The target is a GIY-YIG domain-containing protein from Fusobacterium: MDYYVYIIRCKDNSLYTGITTDVERRYKEHKQGTGAKYTKSKGVLKIEIIFKCNGRGEASKIEYYIKKMTKDQKERELNEIKGFKTLILRDLGIIVE

The starting binder is an antibody Fv: VH: QVQLQESGPGLVKPSETLSLTCTVSGFSLSWYFIHWVRQAPGKGLEWLGVIDVGGYAEYNTPFTSRLTISVDTSKNQFSLKLSSVTAADTAVYYCARESSSDFDHWGQGTLVTVSS VL: EIVLTQSPDFQSVTPKEKVTITCRASQSVIALLHWYQQKPDQSPKLLIKHVSQLQSGIPSRFSGSGSGTDFTLTINSLEAEDAATYYCQQFSSDLLTFGQGTKLEIK

A model of the two together, with the target as the first chain:
């Protein structure tokens, strides 16, 4: 079962991490203000990254891992996506697409 | 105010289908995954499955052949159908809202007794 | 399947005492481990998520610790209202599981 972990850039330059089974539906919800409370209050600028993984367990681990990162850590990894995926593989043992 | 409420018949005959509804309010269905969890009298909690607003459902292994979880977004309702029930399916059935792998809100539960 | 084994199954406790409940996972759940309180005839209530994050409205006498496979729920000064059954729960794999529960009763 394919799950997706995504990071959204908000208009105030903050970052939001979420899980979905349908990236297009979820992003539309966030842009319309019907998604998470955080993105409703901040406004959505764009999707920074989408990680495709296998199953809910992988998505939950990746989401928690990313939410624990500081903003500076997230910004550094967003600047080098191959490294970000490698970090997820190293620390969680999960291959993401 | 977040609310989840289970409803359905309290008594179901063996071999028939148990059908329950979870009606939700106070939050957008789009924000959360909804789970079903049951608890047999005097026993622990047992996870049944999960669904999102798009209707994508996953089930605990013992239930994959008998369990269907669905959603009707126009009614803010999630439904559970468990076919071919036996006395072992007698339990309090809960729906619960998942936040980040945890369940932050639960319905009050509804007792379903399987008896002839 | 990740099995969560709680200890003890049952404990008779005195108010004001420190109570410790453990949860052992058969595989690492990293930090995706949560604790619930269930009083008789009530729904479970989330106490602590992600090992140690105390939920809003939960008294500070409750705390959680641990990592990987070994986790602990602590009640530092037990109150009579804390008589309940406590469950740990994980969702770090495709199958969500609960511990078997720990029942606390007041002496």
């Amino acid at each position: 079962m394919d799950y997706y972990v995504y990071i959204i850039r908000c208009k105030d330059n903050s970052l939001y991490t979420g899980i979905t089974t349908d990236v297009e539906r979820r992003y539309k919800e966030h842009k319309q203000g019907t998604g998470a409370k955080y993105t409703k209050s901040k406004g959505v600028l764009k999707i920074e990254i989408i990680f495709k993984c296998n199953g809910r367990g992988e998505a939950s681990k990746i989401e928690y891992y990313i939410k624990k990162m500081t903003k500076d850590q997230k910004e550094r990894e967003l600047n080098e996506i191959k490294g970000f995926k490698t970090l997820i593989l190293r620390d969680l043992g999960i291959i993401v697409e | 105010q977040v609310q989840l409420q289970e409803s359905g018949p309290g008594l179901v005959k063996p071999s028939e289908t148990l059908s329950l509804t979870c009606t939700v309010s106070g939050f957008s269905l789009s924000w959360y995954f909804i789970h079903w969890v049951r608890q047999a009298p005097g026993k622990g909690l047992e996870w049944l499955g999960v669904i999102d607003v798009g209707g994508y459902a996953e089930y605990n292994t013992p239930f994959t052949s008998r369990l269907t979880i669905s959603v009707d977004t126009s009614k803010n309702q999630f439904s559970l159908k468990l076919s071919s029930v036996t006395a072992a399916d007698t339990a309090v059935y809960y729906c619960a809202r998942e936040s980040s792998s945890d369940f932050d809100h639960w319905g009050q539960g509804t007792l379903v007794t399987v008896s002839s | 399947e990740i099995v969560l084994t709680q200890s003890p199954d049952f404990q008779s406790v005195t108010p004001k005492e420190k109570v410790t409940i453990t949860c052992r996972a058969s595989q690492s759940v990293i930090a995706l481990l949560h604790w619930y309180q269930q009083k008789p005839d009530q729904s479970p209530k989330l106490l602590i998520k992600h090992v140690s994050q105390l939920q809003s409205g939960i008294p500070s006498r409750f705390s959680g610790s641990g990592s990987g496979t070994d986790f602990t729920l602590t009640i530092n000064s037990l109150e009579a209202e804390d008589a309940a059954t406590y469950y740990c729960q994980q969702f770090s794999s495709d199958l969500l599981t609960f511990g078997q529960g720990t029942k606390l009763e007041i002496k």

The heavy chain meets the target's strand residues Tyr3 and Ile19, the helix carrying Arg25 and Arg26, and nearby loops. The light chain lies along a helical stretch from Arg56 to Tyr64. All structures and binding outcomes here come from computation, not measurement.

Binder residues carry H: (heavy) or L: (light), and target residues have no prefix. Numbering is sequential along each chain. Each candidate is compared with the parent sequence, the best design so far.

Problem: L:Leu32 rests against Ser60, Lys61 and Tyr64, and the backbone of L:Ser92 hydrogen-bonds to Lys61. Is L:Leu32 to Gln with L:Ser92 to Arg a favourable change?

Solution: No, it is predicted to be strongly unfavourable, and no reliable pose emerges. Gln may spoil nonpolar packing, or Arg may repel Lys61, but the two effects cannot be separated here.

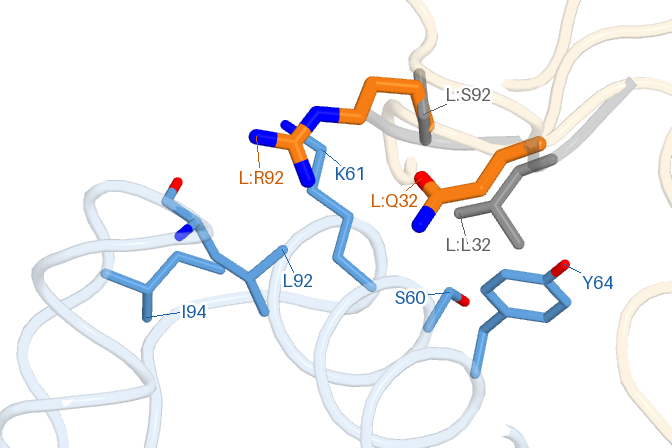
L:Leu32 to Gln and L:Ser92 to Arg are overlaid on the parent's pose near Ser60, Lys61 and Tyr64, with old side chains gray, new ones orange and target residues blue. Throughout, dashed lines are the polar contacts of just the one model drawn; the text goes by what most predictions agree on, which may be fewer bonds.

Problem: H:Asp52 hydrogen-bonds to Thr21 and forms a salt bridge with Arg25. Is H:Asp52 to Ser affinity-enhancing, affinity-reducing or neutral?

Solution: It is computed to be sharply affinity-reducing, and the binder's placement becomes uncertain. Short, uncharged Ser probably cannot replace a carboxylate beside this basic helix.

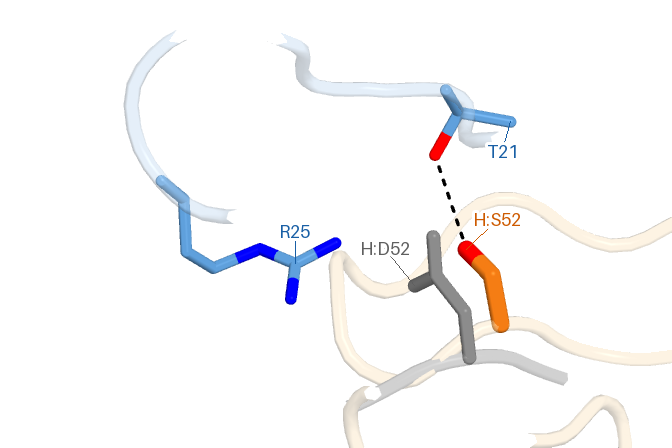
H:Asp52 to Ser is shown with Thr21 and Arg25.

Problem: H:Val53 only grazes Arg25 and Glu29. Is binding preserved with H:Val53 to Tyr?

Solution: Yes, predicted binding is essentially preserved, and the parent sequence stays. Tyr just brushes Arg25, while H:Ser30 stops packing against Glu29. The ring seems to find room but little to grip.

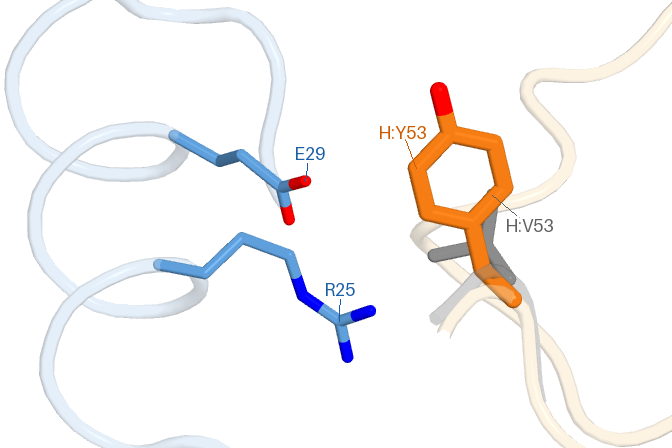
H:Val53 to Tyr appears beside Arg25 and Glu29.

Problem: H:Gly54 has marginal contact with Arg25. Does H:Gly54 to Tyr hurt or help?

Solution: Neither, by prediction, so it is not kept. Tyr lies against Asp22, Arg25 and Glu29 and hydrogen-bonds to Glu29. Losses may cancel those gains: the H:Asp52 salt bridge, H:Ser30's packing against Glu29 and H:Ser100's bond to Glu63 all disappear.

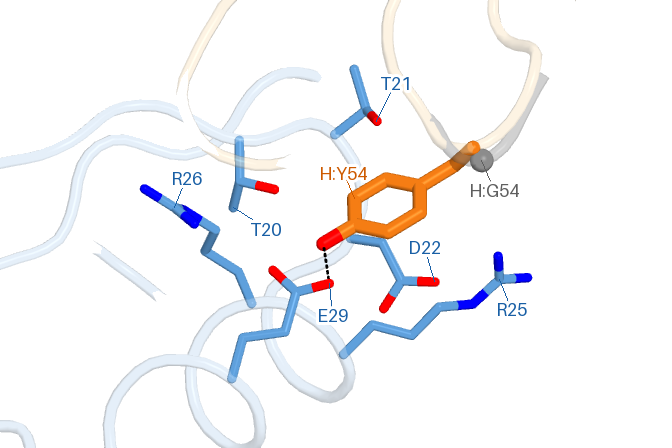
H:Gly54 to Tyr is drawn near Asp22, Arg25 and Glu29.

Problem: L:Leu32 sits against Ser60, Lys61 and Tyr64. Might the L:Leu32 to Ser candidate bind more poorly?

Solution: Yes, far poorer binding is expected, with no dependable pose. Both polar replacements appear in poor candidates, suggesting that the Tyr64 ring and Lys61's hydrocarbon stem need a nonpolar partner.

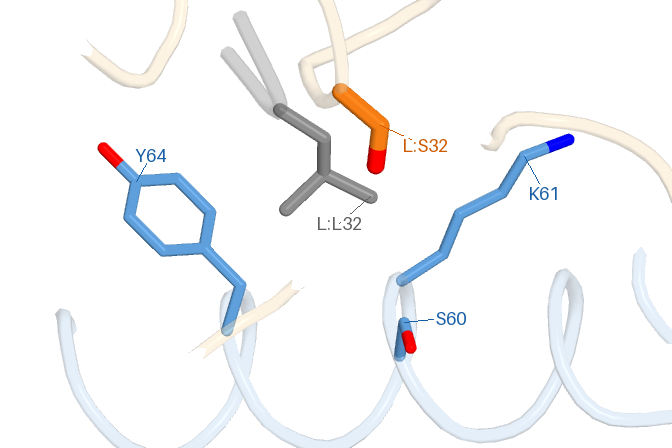
L:Leu32 to Ser is shown with Ser60, Lys61 and Tyr64.

Problem: L:Ser93 lightly touches Gly57. Is L:Ser93 to Phe favourable?

Solution: No, it is modelled as very unfavourable. No trustworthy pose is available to explain why, though a bulky ring may not fit so near the helix backbone.

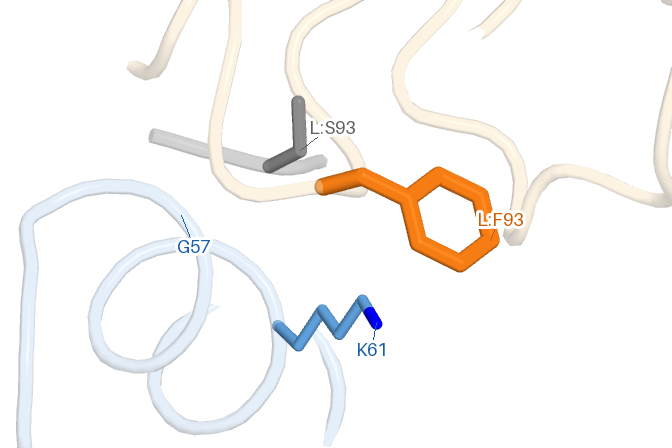
L:Ser93 to Phe appears with Gly57 and Lys61.

Problem: L:Ala31 leans on Tyr64. Does L:Ala31 to Tyr enhance affinity, reduce it or leave it alone?

Solution: It greatly reduces predicted affinity, and the complex has no convincing arrangement. Ala's methyl group plausibly allows a close approach that Tyr obstructs.

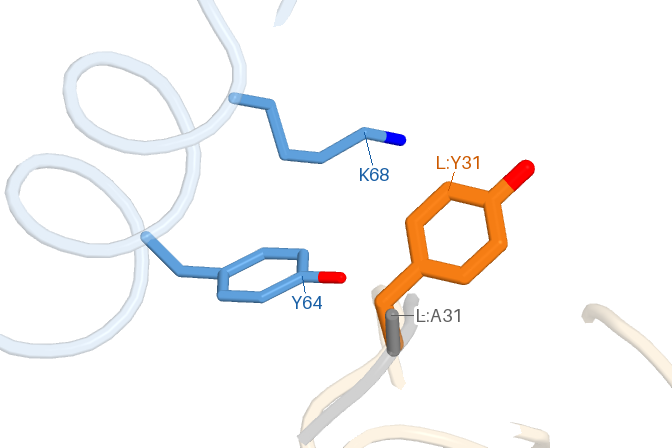
L:Ala31 to Tyr is drawn beside Tyr64 and Lys68.

Problem: H:Trp31 covers the loop from Thr34 to Lys37 and hydrogen-bonds to the backbone of Thr34 and Gly35, while its own backbone bonds to Arg26. Is binding preserved with H:Trp31 to Phe?

Solution: It is predicted to be preserved and improved, making this the parent sequence. Phe contacts Arg26, Glu29 and His30 as well as Thr34, Gly35 and Ala36. The smaller ring appears to settle better between helix and loop.

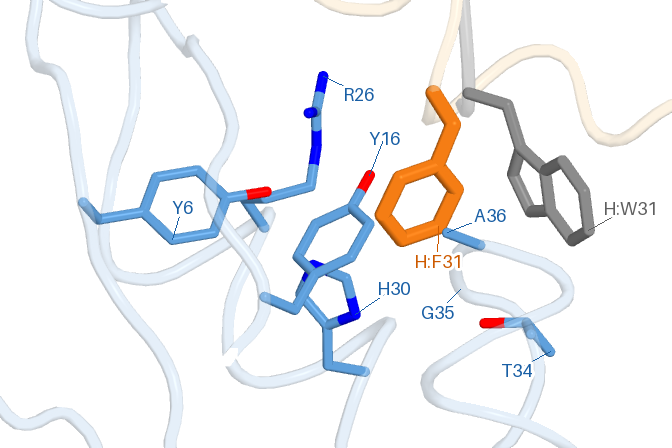
H:Trp31 to Phe is shown among Arg26, His30, Thr34, Gly35 and Ala36.

Problem: H:Phe31 now lies between that helix and loop, and H:Tyr56 contacts Met1 and Thr21. Does H:Phe31 to Asp with H:Tyr56 to Ala hurt or help?

Solution: Neither, as computed, and the parent sequence stands. Asp forms a salt bridge with Arg26 and bonds to Ala36's backbone, while Ala still reaches Met1 and Thr21. The polar gains may offset the missing ring and losses elsewhere, including H:Ser100's bond to Glu63.

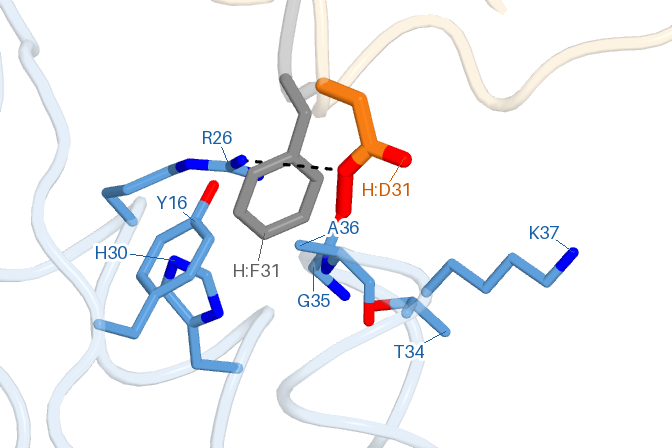
H:Phe31 to Asp appears with Arg26, His30 and Ala36.

Problem: L:Phe91 presses against Arg56. Might L:Phe91 to Ala weaken binding?

Solution: No, better binding is expected, and the substitution is carried forward. Ala only skims Gly57 and Ser60, and H:Glu98 loses its salt bridge with Arg56. However, L:Ser92 gains a hydrogen bond to Lys61, and L:Asp94 gains contact with Gly55 and a backbone bond to Arg56. Removing the ring probably lets the loop seat better.

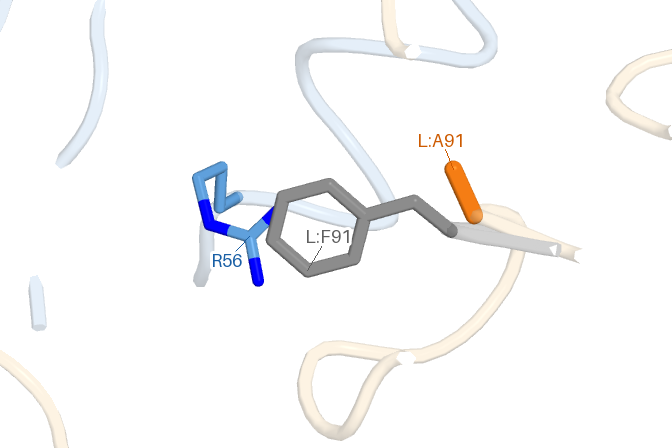
L:Phe91 to Ala is drawn beside Arg56.

Problem: L:Leu96 hardly reaches Arg56. Is L:Leu96 to Phe a favourable change?

Solution: No, the prediction is unfavourable. Phe packs against Arg56, but L:Ser92 loses its hydrogen bond to Lys61. Added bulk may push the loop out of position.

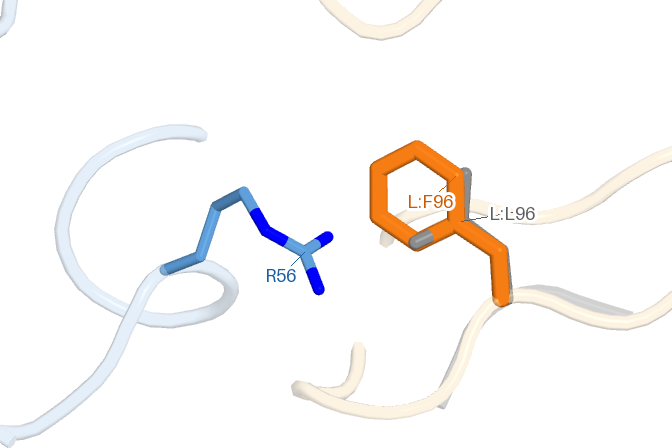
L:Leu96 to Phe is shown with Arg56.

Problem: H:Asp52 engages Thr21 and Arg25, and L:Ser92 hydrogen-bonds to Lys61. Is H:Asp52 to Glu with L:Ser92 to Ala affinity-enhancing, affinity-reducing or neutral?

Solution: The pair is modelled as strongly affinity-enhancing, and both substitutions enter the parent sequence. Glu forms salt bridges with Arg25 and Arg26 and hydrogen-bonds to Thr20 and Thr21. The backbones of H:Ser30 and H:Val53 gain bonds to Arg25, though a few other contacts go. Ala merely brushes Gly57 and Lys61. Glu's longer reach is a plausible explanation, but neither substitution is tested alone.

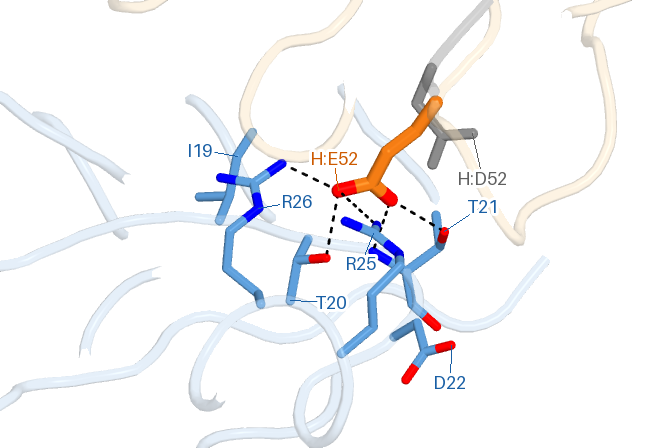
H:Asp52 to Glu appears with Thr20, Thr21, Arg25 and Arg26.

Problem: H:Phe33 rests on Tyr3, Ile19 and Thr20. Is binding preserved with H:Phe33 to Leu?

Solution: No, predicted binding falls steeply. Leu makes no lasting target contact, and H:Ser30 and H:Phe31 rearrange their contacts. This strand surface seems to need the ring's breadth, beyond simple hydrophobicity.

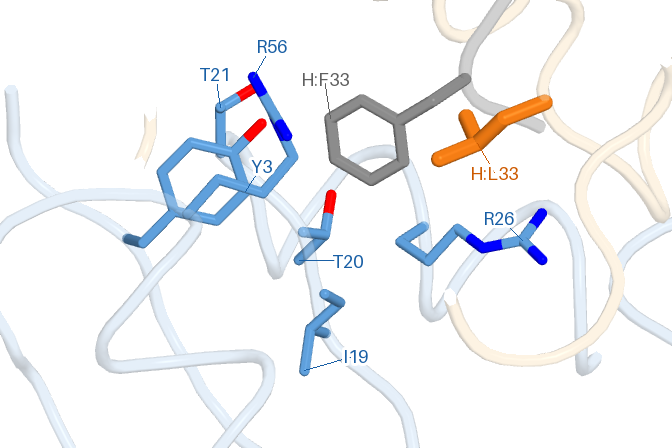
H:Phe33 to Leu is drawn with Tyr3, Ile19 and Thr20.

Problem: H:Ser100 hydrogen-bonds to Glu63 and Lys67, and L:Ala92 grazes Gly57 and Lys61. Does H:Ser100 to Met with L:Ala92 to Phe hurt or help?

Solution: It hurts computed binding badly. Met lies along Glu63, Tyr64 and Lys67 without the hydrogen bonds. Phe meets Lys61, while L:Ile30 loses that contact and H:Val50 leaves Arg56. Lost polar bonds, crowding or both could be responsible.

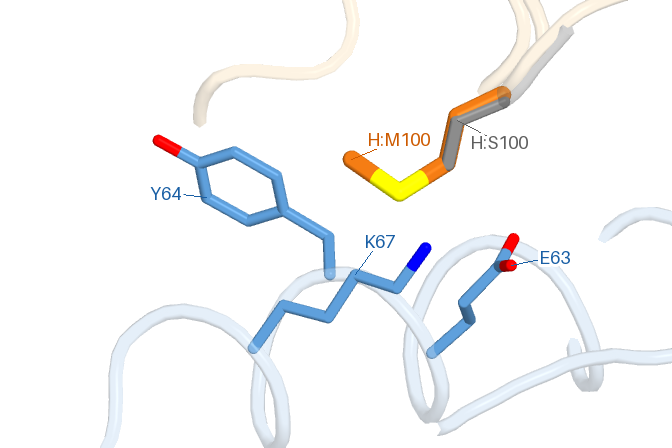
H:Ser100 to Met is shown with Glu63, Tyr64 and Lys67.

Problem: H:Phe33 covers Tyr3, Ile19 and Thr20, and H:Val53's backbone bonds to Arg25. Might H:Phe33 to Ala with H:Val53 to Ala give poorer binding?

Solution: Yes, much poorer binding is expected. H:Ala53 keeps the backbone bond, but H:Ala33 loses the strand contacts and scarcely touches Arg56. The missing ring is the likelier cause, given the Leu result, although this pair does not isolate it.

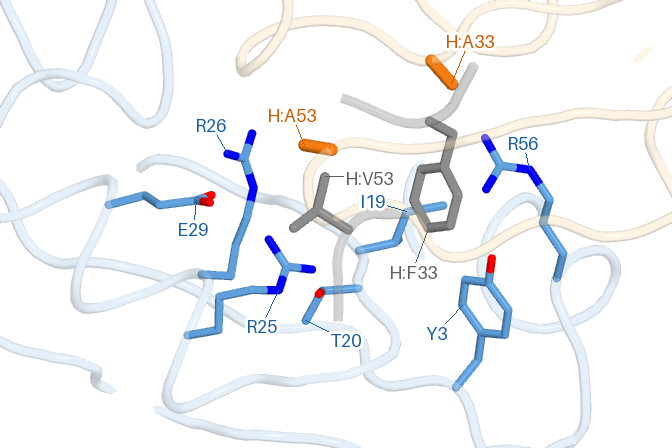
H:Phe33 to Ala and H:Val53 to Ala appear with Tyr3, Ile19, Thr20, Arg25 and Arg56.

The best design overall, predicted to bind far better than the start, combines H:Trp31 to Phe, H:Asp52 to Glu, L:Phe91 to Ala and L:Ser92 to Ala: VH: QVQLQESGPGLVKPSETLSLTCTVSGFSLSFYFIHWVRQAPGKGLEWLGVIEVGGYAEYNTPFTSRLTISVDTSKNQFSLKLSSVTAADTAVYYCARESSSDFDHWGQGTLVTVSS VL: EIVLTQSPDFQSVTPKEKVTITCRASQSVIALLHWYQQKPDQSPKLLIKHVSQLQSGIPSRFSGSGSGTDFTLTINSLEAEDAATYYCQQAASDLLTFGQGTKLEIK

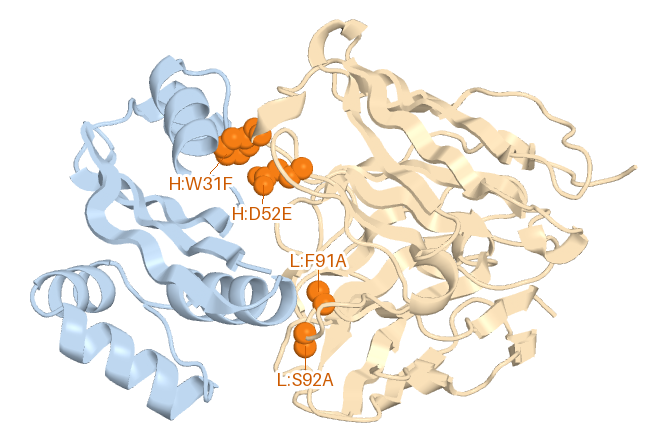
The whole final complex shows the target in pale blue, the binder in pale orange and side chains that differ from the start as orange spheres.

On the heavy chain, the predictions favour an aromatic ring at H:33 over Tyr3 and Ile19, and an acid at H:52 facing Arg25 and Arg26, with Glu in the best design. Phe is preferred to Trp at H:31, although Asp is tolerated alongside H:Ala56. The best design also keeps a small hydrogen-bonding residue at H:100, while Tyr at H:53 or H:54 brings no predicted gain.

On the light chain, they favour nonpolar Leu at L:32 against Lys61 and Tyr64, with small side chains at L:31, L:91 and L:93. They argue against rings at those small positions or L:96, a polar residue at L:32, and removing either the H:33 ring or the H:52 acid.